Target, an AIDA repeat-containing protein from Escherichia coli: MLLENGGALLVRNGHQATNTTINSGGRQRVFSGGSATSTIINSSGEQEVSSGGSVTDTIINSGGRQRVSSGGSAIKTTIADGGRLQVDAGGSASQV

Starting nanobody, numbered sequentially along the chain: EVQLVESGGGLVQAGGSLRLSCVASGITVEEAALAWYRQPPGNERDWVATILKIITSYADSVKGRFTVSRDNAKNTLYLQMNSLEPEDTATYYCWDYYRRIWGQGTLVTVSS

Here is the predicted structure of the unmutated complex.
């Protein structure tokens, strides 16, 4: 799945997203029992994880951003030069 | 010890094609997250392409002209470069995201 140019996907209620590429203007939000696995975040793409959401195996390329907020969980995030991982209070990131 | 060894670089005329290889040891390319980067003369390394599981992703400047792929039996990552332009001149590097290991690079020169 490709998210870009204002495209947004909400992943919740036990739904799963796999094999997602997030480019400029794309956004994926994972919360409320949603999950995402195997994600590439490129320049100006964003993945947000909060409130009981979980993500695994995320690659953050230059200019990409993963944000883990309260109640969110990220496992196995790999950050290339220029990528950004932001973990807010109550968020959890491991295997970084 | 994990090693990545690039090869296949050389001199090619604009409009031509070239295939680069990155032979891996100490890891399995099928299970790895891998990338190609390039460093033009006098410039910083730029991201070119990434492969993770079945997903491939490309920099805008190479979309439609470059293809990244794997041969799991040979434990090798490829970069097929078509419709080459002089601006593609660079040293090309293979990168392993999980182990943070670079190859030694292979030089590609595209002449007009």
């Amino acid at each position: 799945m490709l998210l870009e140019n204002g495209g947004a996907l909400l992943v919740r209620n036990g739904h799963q997203a796999t094999n997602t590429t997030i480019n400029s203007g794309g956004r994926q939000r994972v919360f409320s029992g949603g999950s995402a696995t195997s994600t590439i975040i490129n320049s100006s793409g964003e993945q947000e994880v909060s409130s009981g959401g979980s993500v695994t195996d995320t690659i953050i390329n230059s200019g990409g951003r993963q944000r883990v907020s309260s109640g969110g969980s990220a496992i196995k995030t790999t950050i290339a030069d220029g990528g950004r991982l932001q973990v807010d209070a109550g968020g959890s990131a491991s295997q970084v | 010890e994990v090693q990545l060894v690039e090869s296949g670089g050389g001199l090619v005329q604009a409009g031509g094609s070239l295939r680069l290889s990155c032979v891996a040891s100490g890891i399995t390319v099928e299970e790895a997250a891998l990338a190609w980067y390039r460093q033009p003369p006098g410039n910083e390394r730029d991201w070119v392409a990434t492969i993770l599981k079945i997903i491939t992703s490309y920099a805008d400047s190479v979309k439609g002209r470059f293809t990244v792929s794997r041969d799991n039996a040979k434990n090798t990552l490829y970069l097929q470069m078509n419709s080459l332009e002089p601006e593609d001149t660079a040293t090309y590097y293979c990168w392993d995201y999980y182990r943070r290991i670079w190859g030694q690079g292979t030089l590609v020169t595209v002449s007009s």

Nothing was measured in the laboratory, and all structures and effects on binding are a model's predictions.

## Step 1: I55M

In the starting design, the first reference, Ile55 of CDR2 rested against target Asn19 and Ile40. I55M underperformed by a wide margin in silico. No reliable binding pose emerged, perhaps because a flexible methionine lacked support in this version of the loop.

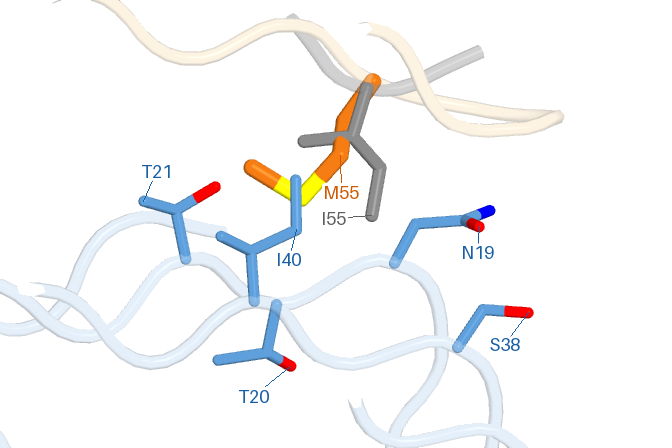
I55M overlaid on the reference pose near target Asn19, Ser38 and Ile40, with the old side chain gray, the new one orange and target residues blue. Only one of the repeated predictions is pictured each time, with dashes for its possible hydrogen bonds; only those that persist from model to model count as bonds in the text.

## Step 2: Y98E

Tyr98, in the binder's CDR3, hydrogen-bonded to target Asp57 and lay against Lys76. With Y98E, the design greatly underperformed the reference in silico. The complex could not be modelled with confidence. Glutamate probably suffered both from lacking a ring and from bringing negative charge toward Asp57.

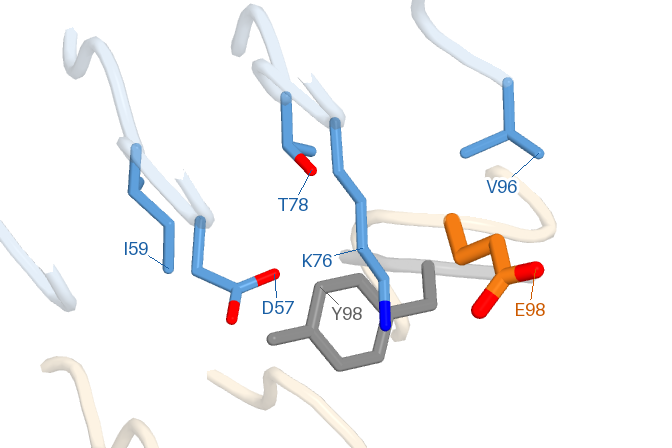
Y98E with target Asp57, Lys76 and Thr78.

## Step 3: Y97W

The neighboring Tyr97 contacted target Ile59 and Thr78 and hydrogen-bonded to Asn61. Y97W underperformed in silico, leaving the pose uncertain. Tryptophan is aromatic but bulkier and has no hydroxyl, so it may not have combined packing and hydrogen bonding as tyrosine did.

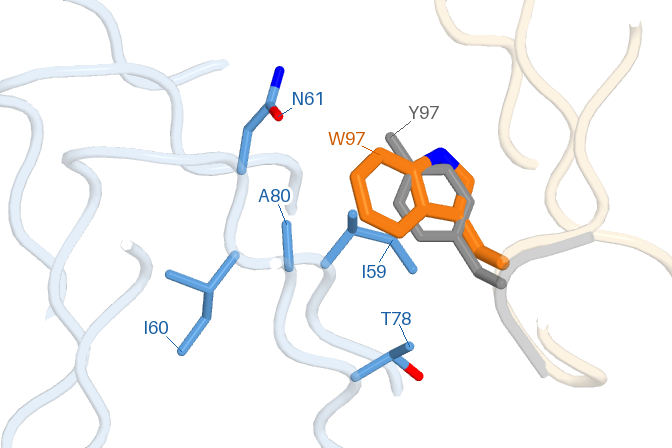
Y97W with target Ile59, Asn61 and Thr78.

## Step 4: L52F

Leu52 of CDR2 sat against target Ser38 and Ile40. L52F outperformed the starting design in silico and became the reference. Phenylalanine kept both contacts and also reached target Asp57 and Ile59, while binder Lys53 gained a salt bridge to Asp57. The broad ring likely helped by spanning the two isoleucines, a nonpolar patch on the target's strands.

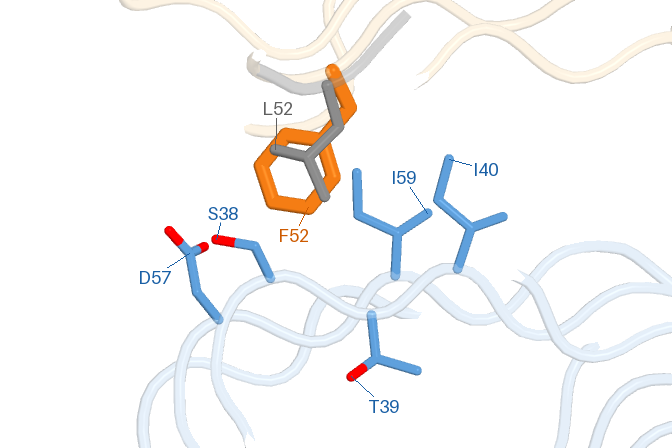
L52F with target Ser38, Ile40, Asp57 and Ile59.

## Step 5: Y98K

Y98K replaced the CDR3 tyrosine that engaged target Asp57 and Lys76. In silico, the variant underperformed the reference. Lysine only grazed target Thr78 and did not pair with Asp57. Binder Phe52 lost target Ser38 and Ile40, although binder Ala33 gained contact with Ile59, and Lys53 and Ile55 with Ser38. Opposite charge was apparently no substitute for the ring and hydroxyl.

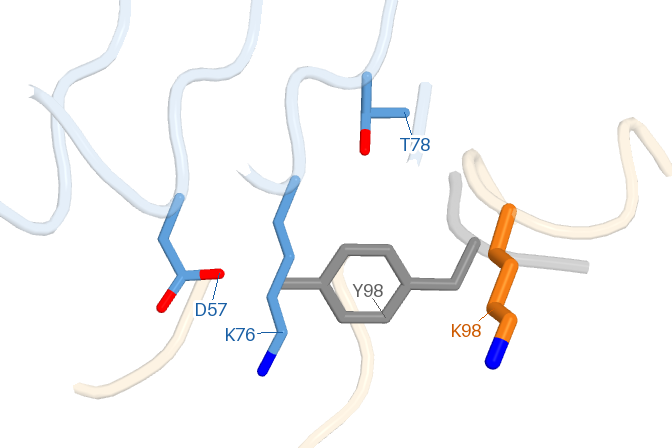
Y98K with target Asp57, Lys76 and Thr78.

## Step 6: F52M

Binder Phe52 covered target Ser38, Ile40, Asp57 and Ile59. Exchanging it through F52M gave a design that underperformed in silico. Methionine retained Ser38 and both isoleucines and added target Thr39, but lost Asp57. Binder Lys53 traded its salt bridge for a hydrogen bond to Ser38. A flexible chain probably covered the patch less firmly than a flat ring.

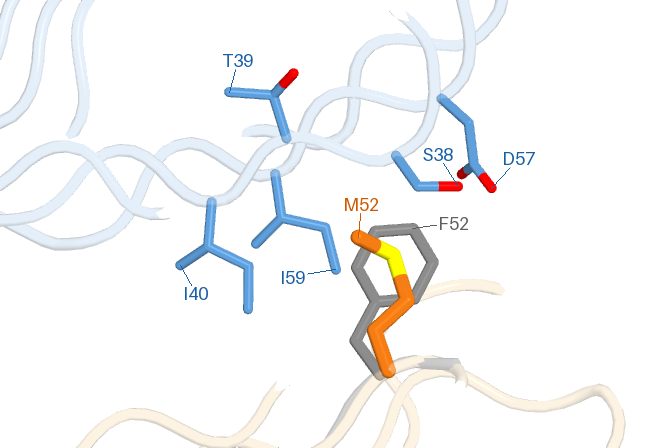
F52M with target Ser38, Thr39, Ile40, Asp57 and Ile59.

## Step 7: F52N

F52N altered the same binder ring, which bridged target Ile40 and Ile59. It underperformed severely in silico, with no dependable pose. A short, polar amide was presumably a poor partner for two hydrocarbon side chains.

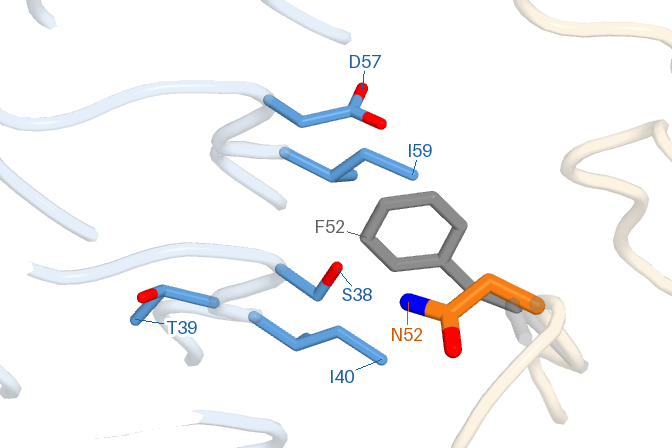
F52N overlaid on the reference pose near target Ser38, Ile40, Asp57 and Ile59.

## Step 8: I55D

Binder Ile55 still touched target Asn19 and Ile40 when I55D was introduced. The result underperformed the reference by far in silico. No convincing complex was predicted, plausibly because a carboxylate would have to shed water beside Ile40 with no positive partner in return.

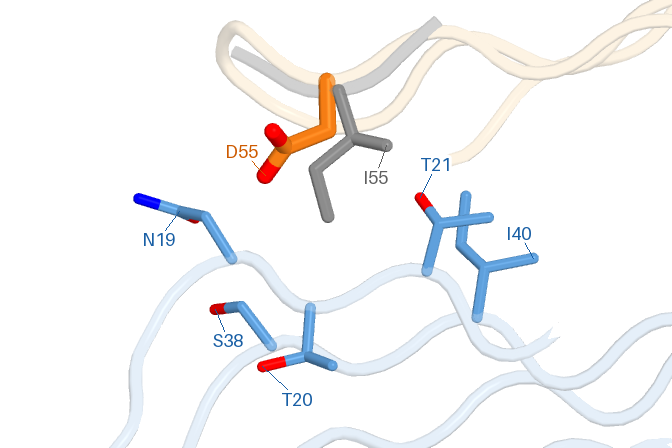
I55D overlaid on the reference pose near target Asn19, Ser38 and Ile40.

## Step 9: A33N

Ala33 of CDR1 made only slight contact with target Ile59. In silico, A33N greatly underperformed. The binder could not be placed reliably. A larger, polar group may have crowded Ile59 or the binder's own loops, though one variant could not separate size from polarity.

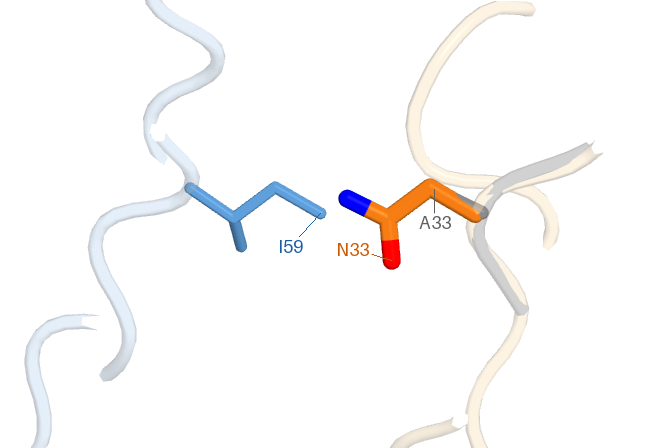
A33N overlaid on the reference pose near target Ile59.

## Step 10: I55M

I55M again replaced the binder isoleucine lying against target Asn19 and Ile40, now with Phe52 present. It outperformed the reference by a wide margin in silico and was carried forward. Methionine kept both contacts and extended to target Thr20 and Ser38. Binder Lys53 settled against Ser38 and gave up its salt bridge to Asp57, and binder Arg100 lost a hydrogen bond to the backbone of target Ile79, so neither bond seemed essential.

Only L52F distinguished this variant from that of step 1. The ring may have steadied CDR2 on the target enough for methionine's longer reach to become useful.

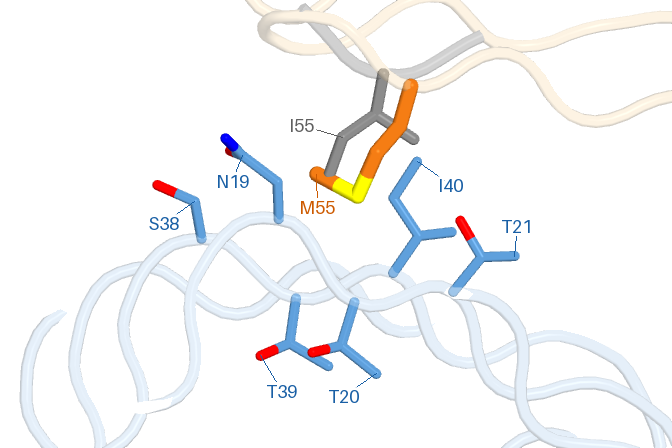
I55M with target Asn19, Thr20, Ser38 and Ile40.

## Step 11: S57A

Ser57 of CDR2 hydrogen-bonded to Asn42 in a target loop. S57A underperformed the new reference in silico. Alanine merely brushed target Thr21 and Asn42. Because the change removed only a hydroxyl, the missing hydrogen bond was the likely cause.

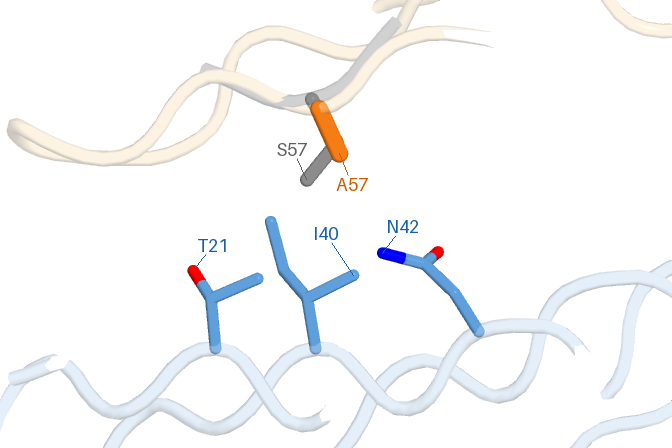
S57A with target Thr21, Ile40 and Asn42.

## Step 12: F52Q

F52Q substituted the binder ring in contact with target Ser38, Ile40, Asp57 and Ile59. The design underperformed heavily in silico and had no well-defined pose. Glutamine is about as long as methionine, whose variant had kept a pose, suggesting that polarity was a problem here.

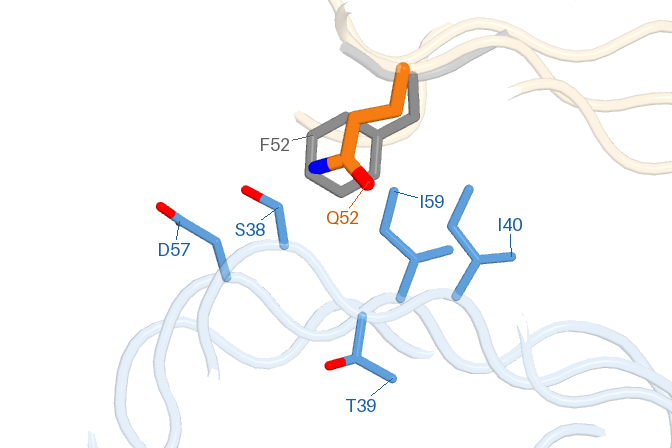
F52Q with target Ser38, Ile40, Asp57 and Ile59.

## Step 13: K53I

Lys53 of CDR2 leaned on target Ser38. With K53I, the binder greatly underperformed in silico. No trustworthy pose remained, a loss that this modest contact did not explain. Branching near the backbone may have distorted the loop, or positive charge near target Asp57 may have mattered even without a salt bridge.

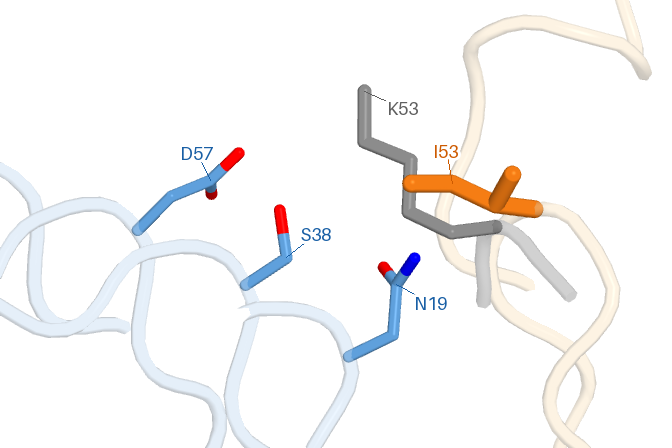
K53I overlaid on the reference pose near target Asn19, Ser38 and Asp57.

## Step 14: R100E

Arg100 of CDR3 only skimmed target Thr78 and Ile79. R100E performed about as well as the reference in silico and was not adopted. Glutamate made no persistent target contact. Tolerance of a charge reversal suggested that this position lay at the margin of the interface.

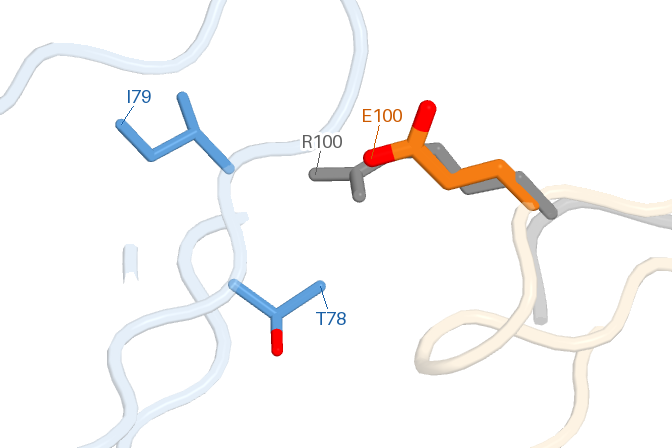
R100E with target Thr78 and Ile79.

## Step 15: F52V

The binder phenylalanine spanning target Ile40 and Ile59 was next changed by F52V. This variant underperformed by a large margin in silico, and its placement was unreliable. Valine is nonpolar but was probably too short to cover the patch, implying that hydrophobicity alone was insufficient.

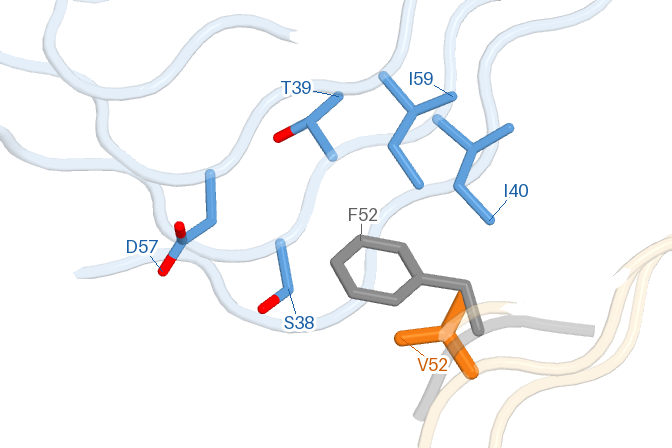
F52V overlaid on the reference pose near target Ser38, Ile40, Asp57 and Ile59.

## Step 16: Y98M

Binder Tyr98 retained its hydrogen bond to target Asp57 and its contact with Lys76. In silico, Y98M underperformed severely. Methionine made only a glancing contact with target Thr78. Binder Phe52 lost target Ile40, while binder Lys53 gained a hydrogen bond to Ser38. As with Y98K, the disturbance reached CDR2, suggesting that the tyrosine helped seat the whole binder.

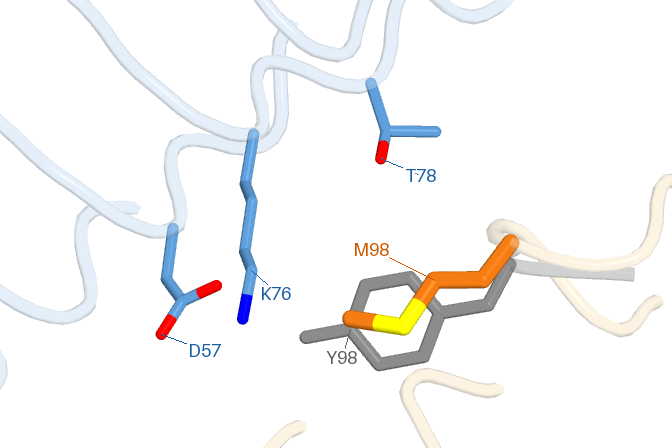
Y98M with target Asp57, Lys76 and Thr78.

## Step 17: K53Q

K53Q replaced the binder lysine resting on target Ser38. It underperformed the reference in silico, though by less than K53I. Glutamine touched target Asn19 and Ser38 only lightly. An unbranched, polar chain seemed a partial substitute, lacking lysine's reach and charge.

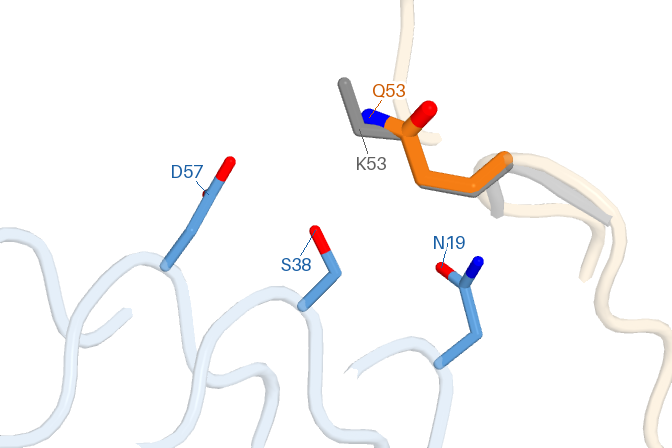
K53Q with target Asn19, Ser38 and Asp57.

## Step 18: R100V

R100V changed the binder arginine that grazed target Thr78 and Ile79. The variant roughly matched the reference in silico, and the reference was retained. Like glutamate, valine formed no lasting target contact, consistent with a peripheral position.

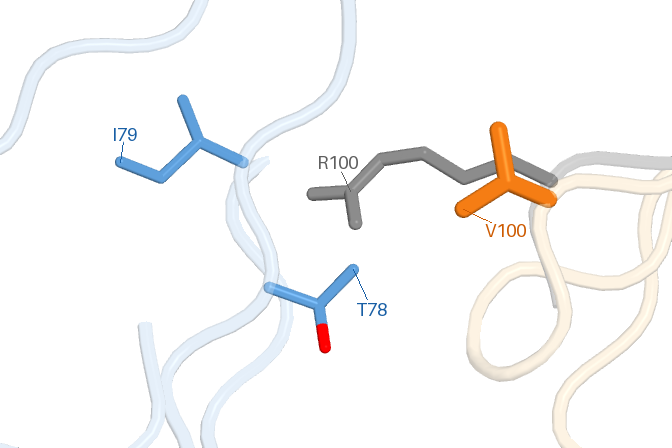
R100V with target Thr78 and Ile79.

## Step 19: Y97A

Binder Tyr97 lay across target Ile59 and Thr78 and hydrogen-bonded to Asn61. Y97A greatly underperformed in silico, yielding no credible pose. Removing both ring and hydroxyl probably cost more than Y97W had because tryptophan still offered an aromatic surface.

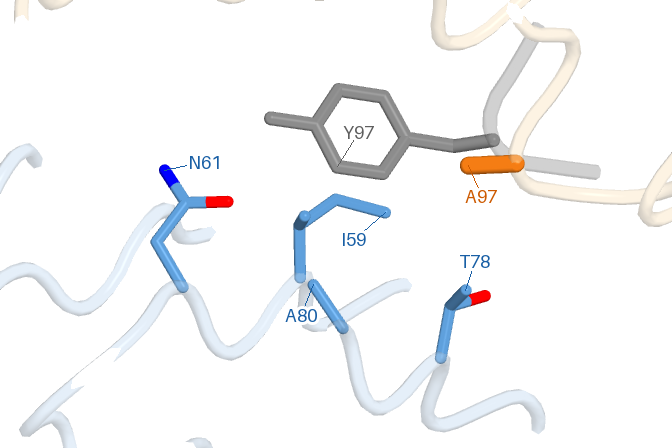
Y97A with target Ile59, Asn61 and Thr78.

## Final design

The best design, L52F+I55M, far outperformed the starting nanobody in silico and had a confidently predicted interface.

Final sequence: EVQLVESGGGLVQAGGSLRLSCVASGITVEEAALAWYRQPPGNERDWVATIFKIMTSYADSVKGRFTVSRDNAKNTLYLQMNSLEPEDTATYYCWDYYRRIWGQGTLVTVSS

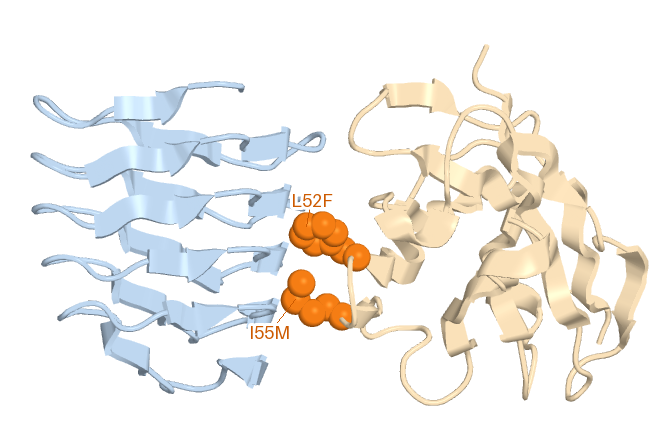
The final complex, with the target pale blue, the binder pale orange and the side chains that differ from the start as orange spheres.

The predictions favored covering target Ile40 and Ile59 with large, mainly nonpolar side chains and placing hydrogen-bonding groups toward the surrounding loops. At binder position 52, phenylalanine spanned both isoleucines and did better than leucine or methionine. At position 55, methionine reached across target Asn19, Thr20, Ser38 and Ile40, but was favored only alongside Phe52.

Both CDR3 tyrosines were preferred to every replacement tried: Tyr97 for target Ile59, Thr78 and Asn61, and Tyr98 for target Asp57 and Lys76. The predictions also favored keeping the binder's Ser57 hydroxyl for target Asn42, its long, charged Lys53 beside target Ser38, and its small Ala33 beside target Ile59. Binder Ile54 touched target Asn19 but was never varied, and position 100 tolerated both substitutions.

The changes predicted to harm binding most were short or polar side chains at binder position 52, a negative charge at 55, asparagine at 33, isoleucine at 53, alanine at 97, and glutamate or methionine at 98.